Replacing residues in a minibinder against a Chitinophaga protein

The target is a RES domain-containing protein from Chitinophaga.

Target sequence: MLLYRLCTKEWQDDLIGDSGRQVDNYWTNAGIPCIYLHNSLSKCMIENRVFYRLGEISQNMVMVEYEVPENNLRVFREEQLPEDWRNDKDPSIARNFGTRQLVAGETFLLAFPSVTMRDDELIYIINPIHPLMKEVRIIRSFYPLRMEVRSRQYHV

Starting binder: RLTIEEYRQALLAEGGDDPNVSVVVLKLSDEEAQAFADSYEAESGDSEGAAAVRAAIADPNTAVFVRLRVREEDGELILVIEQITIVNLDNQ

A model of the two together, with the target as the first chain:
Amino acid sequence: MLLYRLCTKEWQDDLIGDSGRQVDNYWTNAGIPCIYLHNSLSKCMIENRVFYRLGEISQNMVMVEYEVPENNLRVFREEQLPEDWRNDKDPSIARNFGTRQLVAGETFLLAFPSVTMRDDELIYIINPIHPLMKEVRIIRSFYPLRMEVRSRQYHV
Amino acid sequence: RLTIEEYRQALLAEGGDDPNVSVVVLKLSDEEAQAFADSYEAESGDSEGAAAVRAAIADPNTAVFVRLRVREEDGELILVIEQITIVNLDNQ
Repeated sequence: MLLYRLCTKEWQDDLIGDSGRQVDNYWTNAGIPCIYLHNSLSKCMIENRVFYRLGEISQNMVMVEYEVPENNLRVFREEQLPEDWRNDKDPSIARNFGTRQLVAGETFLLAFPSVTMRDDELIYIINPIHPLMKEVRIIRSFYPLRMEVRSRQYHV
Repeated sequence: RLTIEEYRQALLAEGGDDPNVSVVVLKLSDEEAQAFADSYEAESGDSEGAAAVRAAIADPNTAVFVRLRVREEDGELILVIEQITIVNLDNQ
């Protein structure tokens, strides 16, 4: 399947998940190798909050397209998640749950509900130490990223 | 009366069946709202529209929807803000 990541140029060739281990993420604790992916260009930009900060976008941002195998994918829907996983005041609930799934090492590709978009939208996380990682390919990269406004505001 | 999700789906449908089109409901911190309104004003030249967007984001009785499209052009990506829809929830 085709999946997308927005990253700095420094990380555009990262297939070992070093960029993911640098910080806490929504579903993973710092120190855990991982790669966060999205299934469309627009979703990837929304999830990375690009459109809120286009005037602040680094000239170093690159959109990377990956071909990812689907034969070891686990999708978590809301009923399979801890009840308080959306709790902004305790981000450890989601982080600890996702970290446990990655560290177990059985699943190559995890999918979780997006908090930014509807709950039927998914974010994807690769376990880069899984044997299937050798089948991942970087297809192409897009640079630079620009914004265009064609909008008028409408009041309803 | 439509819900926020029903509005979002209607606005998404107006964008056609394109996987690179999305509709987001703005849930912004004060810093994010300022950055978004500044970017909108800089790109559009519409200072009155930017002020209306800032006011709508700050009003708990309004919802702000943005329809986005991503285009590729010669290896570049363009994030297109196609439509901003401000809904007064009290009038619903």

All structures and binding effects here are predictions from computer models, not measurements.

Once E72Y and V87N are made, the binder is predicted to grip the target more loosely than the starting design does. In the binder's second strand, Tyr72 rests against target Phe142 just as glutamate did, while third-strand position 87 makes no lasting contact either way. The binder's Asn20 lets go of target Leu41, but neither replacement clearly explains the decline.

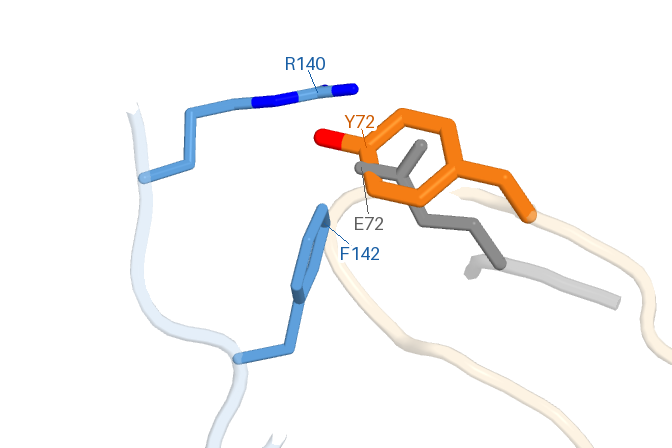
E72Y near target Arg140 and Phe142, with the old side chain gray, the new one orange and target residues blue. Throughout, dashed lines are the polar contacts of just the one model drawn; some don't hold up in repeat predictions, and the text doesn't count them.

With A10F and G75K, predicted binding improves over the starting design. Phe10, in the binder's first helix, stays clear of the target, and loop residue Lys75 keeps glycine's backbone hydrogen bond to target Tyr143. The binder's Val53 now meets target Gln153, though the contacts offer little explanation for the gain. This candidate becomes the current lead, and both replacements carry forward.

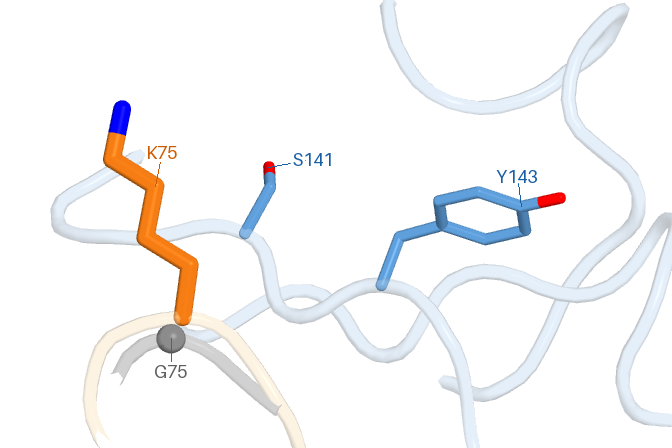
G75K beside target Ser141 and Tyr143.

Under the L68I and E73L variant, interaction with the target is predicted to be disfavoured relative to the current lead. In the binder's second strand, Ile68 retains target Phe51 but loses Ile46. Leu73, being uncharged, cannot keep glutamate's salt bridge to target Arg146. Either loss could contribute.

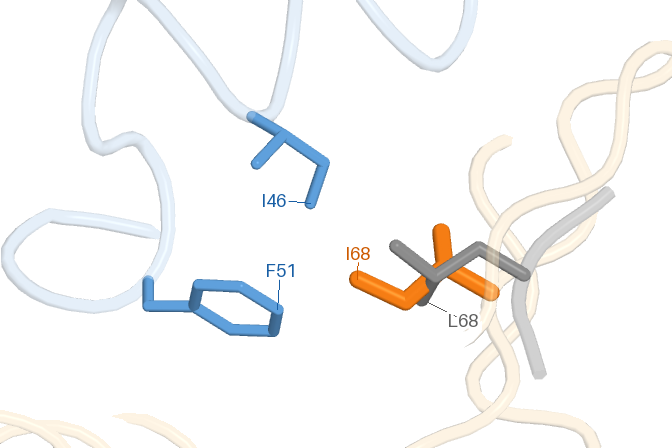
L68I with target Ile46 and Phe51.

After Q9E, E43Y and L79I, the modelled grip is looser than the current lead's. The binder's Glu9 drops a faint contact with target Asp119. Tyr43, on its second helix, keeps target Met147 and Val149 and extends to Leu54 and Gly55. Third-strand Ile79 holds its backbone bonds but trades target Phe51 for Leu145 and Met147. The tyrosine's wider reach is not enough in this combination.

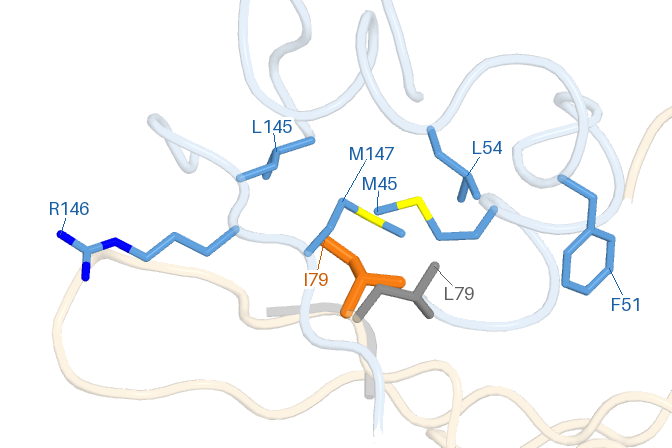
L79I among target Met45, Phe51, Leu54, Leu145, Arg146 and Met147.

With E72S, I84S and T85A, predicted binding deteriorates sharply, and the model finds no reliable placement for the binder. In the current lead, Glu72 pairs with target Arg140 and touches Phe142, Ile84 lies against target Gln153 and bonds to the Tyr154 backbone, and Thr85 grazes the target. Shrinking these side chains may remove too much support, particularly as serine and alanine suit strands less well than isoleucine and threonine.

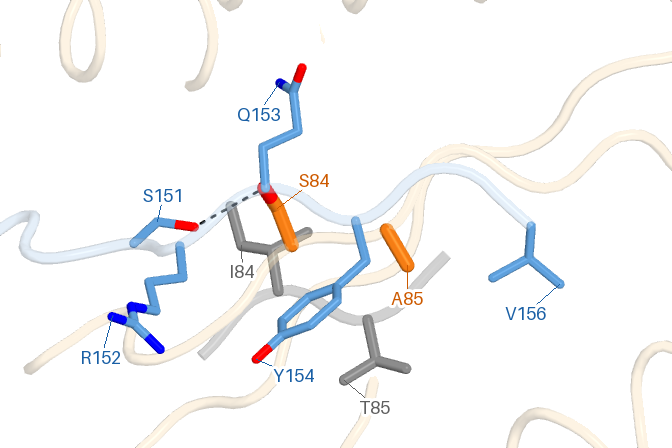
I84S and T85A with target Ser151, Arg152, Gln153, Tyr154 and Val156.

For the V24A, K75G and I78P variant, the computed interaction is strongly disfavoured. The binder's smaller Ala24, in the first strand, keeps target Ile46 but loses Phe51, and Gly75 lacks the bond to target Tyr143. Pro78 only brushes target Arg146, where isoleucine lay against both Arg146 and Glu148. Proline has no backbone NH and bends strands, so it may disturb the neighbours that pair with the target's strand.

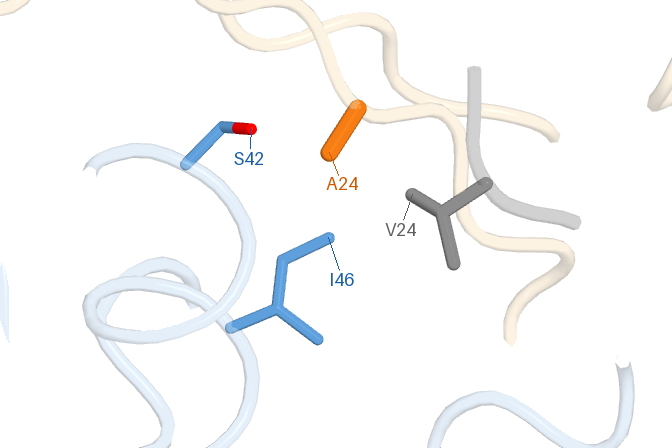
V24A near target Ser42 and Ile46, with the old binder superposed on the new pose.

Once Q9L and I78F are made, the binder is expected to hold about as tightly as the current lead, which stays in place. Its Leu9 gives up a marginal touch on target Asp119. Phe78 keeps target Arg146, and the binder's Val80 picks up the Glu148 contact that position 78 loses. A bulky, strand-friendly residue seems tolerable here.

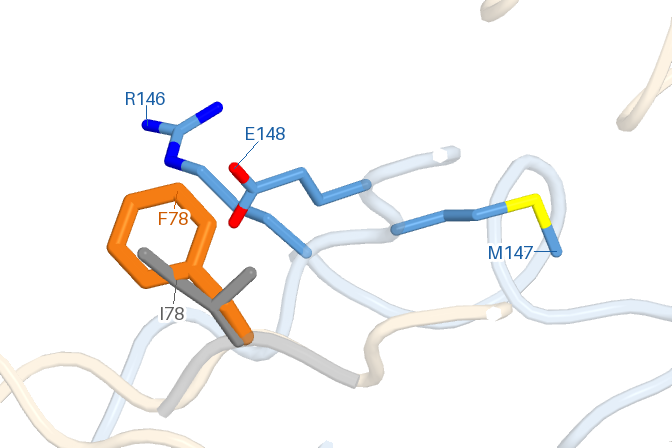
I78F alongside target Arg146, Met147 and Glu148.

With I78V and E82W, predicted binding falls far below the current lead's. In the binder's third strand, the shorter Val78 keeps target Glu148 but loses Arg146, and Trp82 merely skims target Arg150, Ser151 and Arg152. The binder also shifts position. Swapping an acid for a large ring beside arginines may be a poor trade, although the valine could share the blame.

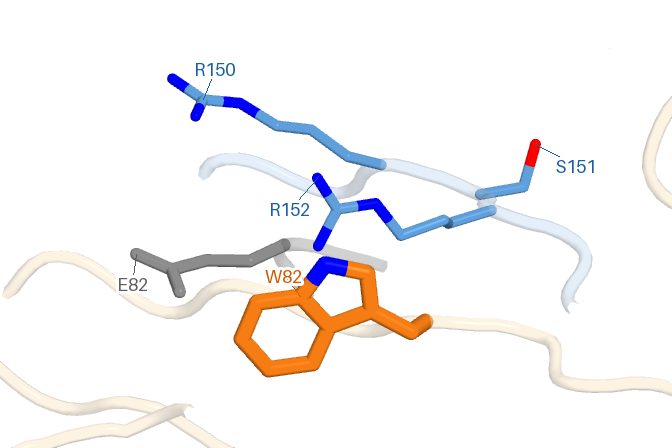
E82W by target Arg150, Ser151 and Arg152, with the old binder superposed on the new pose.

Under the L28G and I78P variant, interaction is predicted to be heavily disfavoured. Glycine strips away the binder loop's contact with target Tyr52, and Pro78 again retains only a trace of contact with target Arg146. The binder's Leu26 and Phe36 also lose target Phe51 and Tyr52, respectively. Both proline candidates fare badly, consistent with strand distortion, though neither tests proline alone.

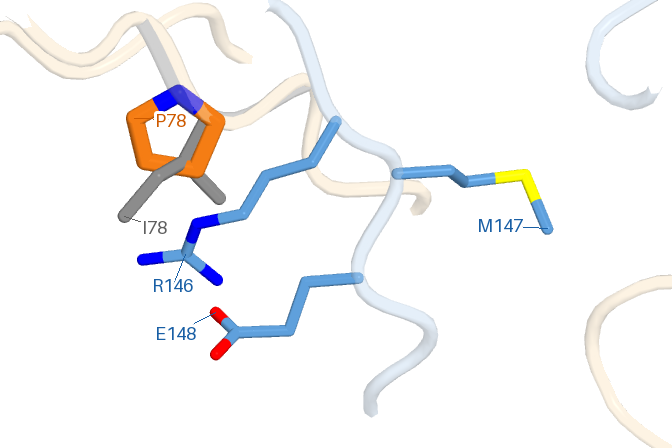
I78P alongside target Arg146, Met147 and Glu148.

After F36K, K75S and E76A, the binder is predicted to grip more loosely than the current lead. Its second-helix Lys36 still reaches target Tyr52 but not Phe51, a ring better matched by a hydrophobic partner. Ser75 adds a hydrogen bond to the target's Tyr143 backbone, while Ala76 keeps target Pro144 but forfeits the salt bridge to Arg146. The losses apparently outweigh the new bond.

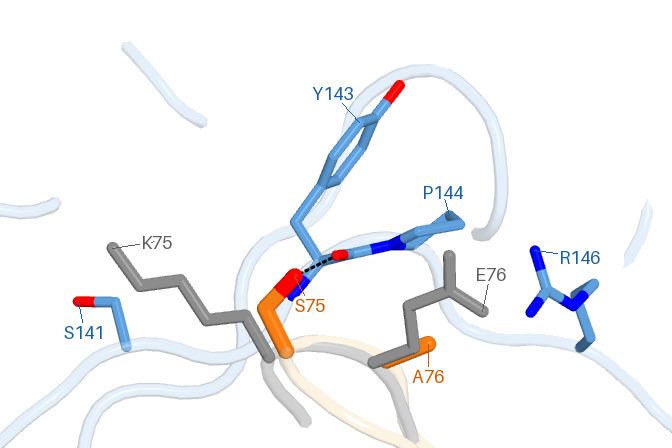
E76A and K75S with target Ser141, Tyr143, Pro144 and Arg146.

With F36W and L79H, modelled binding deteriorates and the binder moves on the target. Its Trp36 stays on target Phe51, bonds to that residue's backbone and exchanges Tyr52 for Ser151. His79 touches target Arg146 but loses leucine's contacts with Met45 and Phe51, along with the backbone bonds to Arg146 and Glu148. A polar ring probably fits this greasy spot poorly.

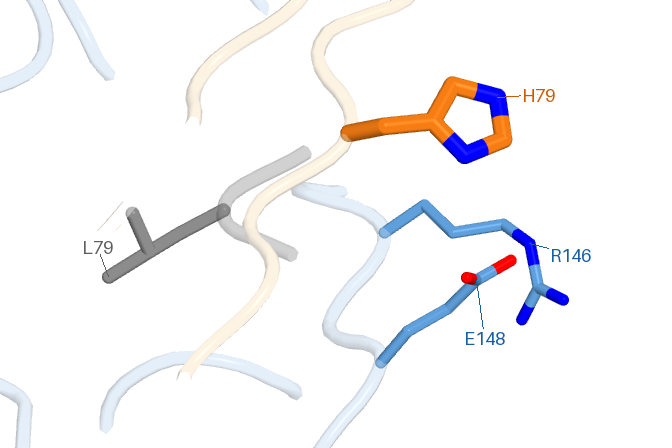
L79H near target Arg146 and Glu148, with the old binder superposed on the new pose.

For the L26F and T85G variant, the computed interaction is disfavoured. The binder's first-strand Phe26 adds target Tyr52 to its Phe51 contact, while Gly85 loses threonine's light touch on target Tyr154 and Val156. Its Leu79 also leaves target Met45. Glycine may loosen the third strand, or the larger ring may displace nearby contacts.

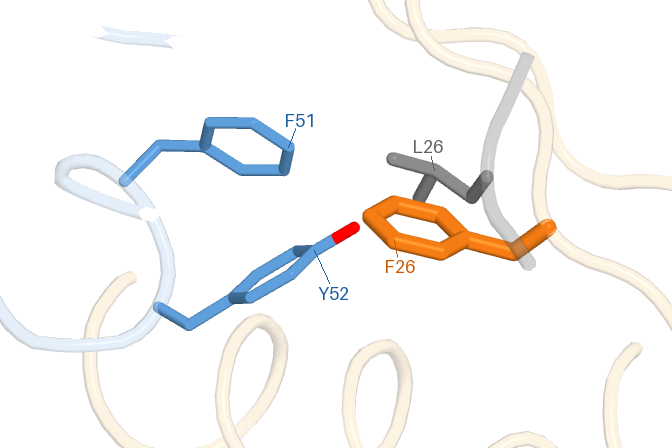
L26F against target Phe51 and Tyr52.

Once N20D, E72D and L79I are made, the predicted grip is looser and the binder shifts. Its loop residue Asp20 loses asparagine's hydrogen bonds to target Leu41 and Ser42. The shorter Asp72 still pairs with target Arg140 but misses Phe142, and Ile79 again gives up target Phe51 while gaining Leu145. Even conservative replacements can rearrange an interface.

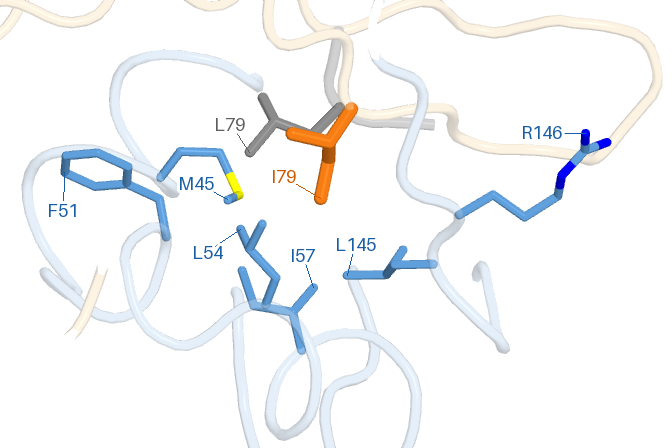
L79I among target Met45, Phe51, Leu54, Ile57, Leu145 and Arg146.

With R8K and G49N, predicted binding drops below the current lead's. The binder's first-helix Lys8 preserves the salt bridge to target Asp119, and third-helix Asn49 makes fuller contact with target Gln153. The binder's Pro19 and Asn20 lose their bonds to target Ser40 and Ser42, but its Ser22 bonds to both. The contacts leave this result unexplained.

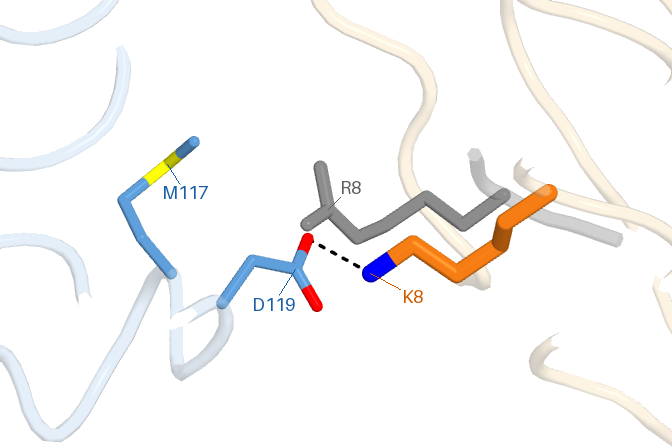
R8K near target Met117 and Asp119.

Under the V24S, E43Y and L68I variant, interaction is predicted to be strongly favoured, and the binder settles into a new position. Its Ser24 trades valine's hydrophobic contacts with target Ile46 and Phe51 for hydrogen bonds to Ser42 and the Lys43 backbone. Tyr43 spreads across target Leu54, Gly55, Ser58, Met147 and Val149, while Ile68 keeps target Ile46 and swaps Phe51 for Met45. The binder's first helix also gains target Tyr154 through Leu11 and Glu14.

E43Y and L68I each appeared in a losing candidate, so their value may depend on this pose. Ser24's hydroxyl could help set it, but V24S is never tested alone. All three replacements are kept.

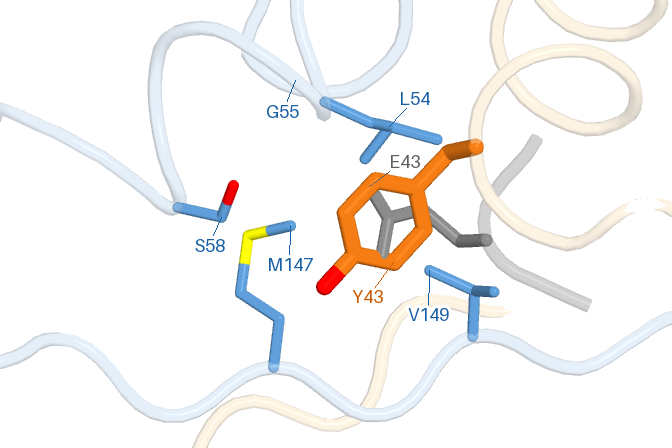
E43Y with target Leu54, Gly55, Ser58, Met147 and Val149, with the old binder superposed on the new pose.

That last candidate is the best overall, with a confidently modelled interface and far better predicted binding than the start. It carries A10F, V24S, E43Y, L68I and G75K.

Final binder: RLTIEEYRQFLLAEGGDDPNVSVSVLKLSDEEAQAFADSYEAYSGDSEGAAAVRAAIADPNTAVFVRIRVREEDKELILVIEQITIVNLDNQ

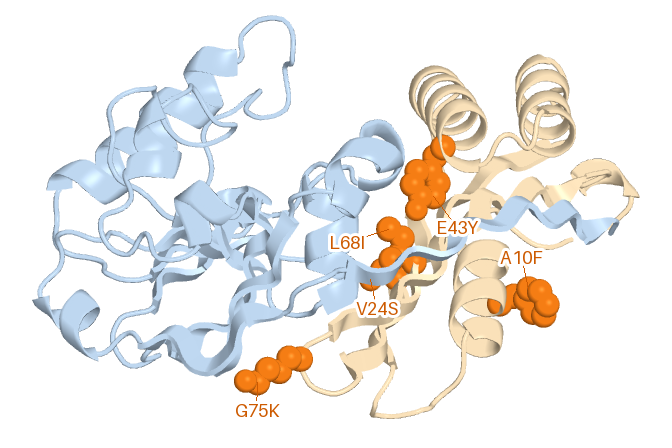
The final complex, with the target pale blue, the binder pale orange and side chains that differ from the start as orange spheres.

For this target, the predictions favor a binder strand that pairs backbone to backbone with the stretch from Pro144 to Val156, using binder positions 77, 79, 81, 83, 85 and 87. Hydrophobic side chains at binder 68, 77, 79 and 81 cover the target's Leu41, Met45, Ile46, Leu54 and Leu145. The binder's Leu28 and Phe36 meet target Phe51, and a tyrosine at binder 43 spans target Leu54 and Met147.

Around that core, the models favor a small hydrogen-bonding residue at binder 24 facing target Ser42, and glutamates at binder 72, 76 and 82 facing target Arg140, Arg146 and Arg152. They argue against proline or glycine in the pairing strand, a polar ring at binder 79, and removing those acids. Since every candidate combines replacements, these preferences are inferences and are best applied together.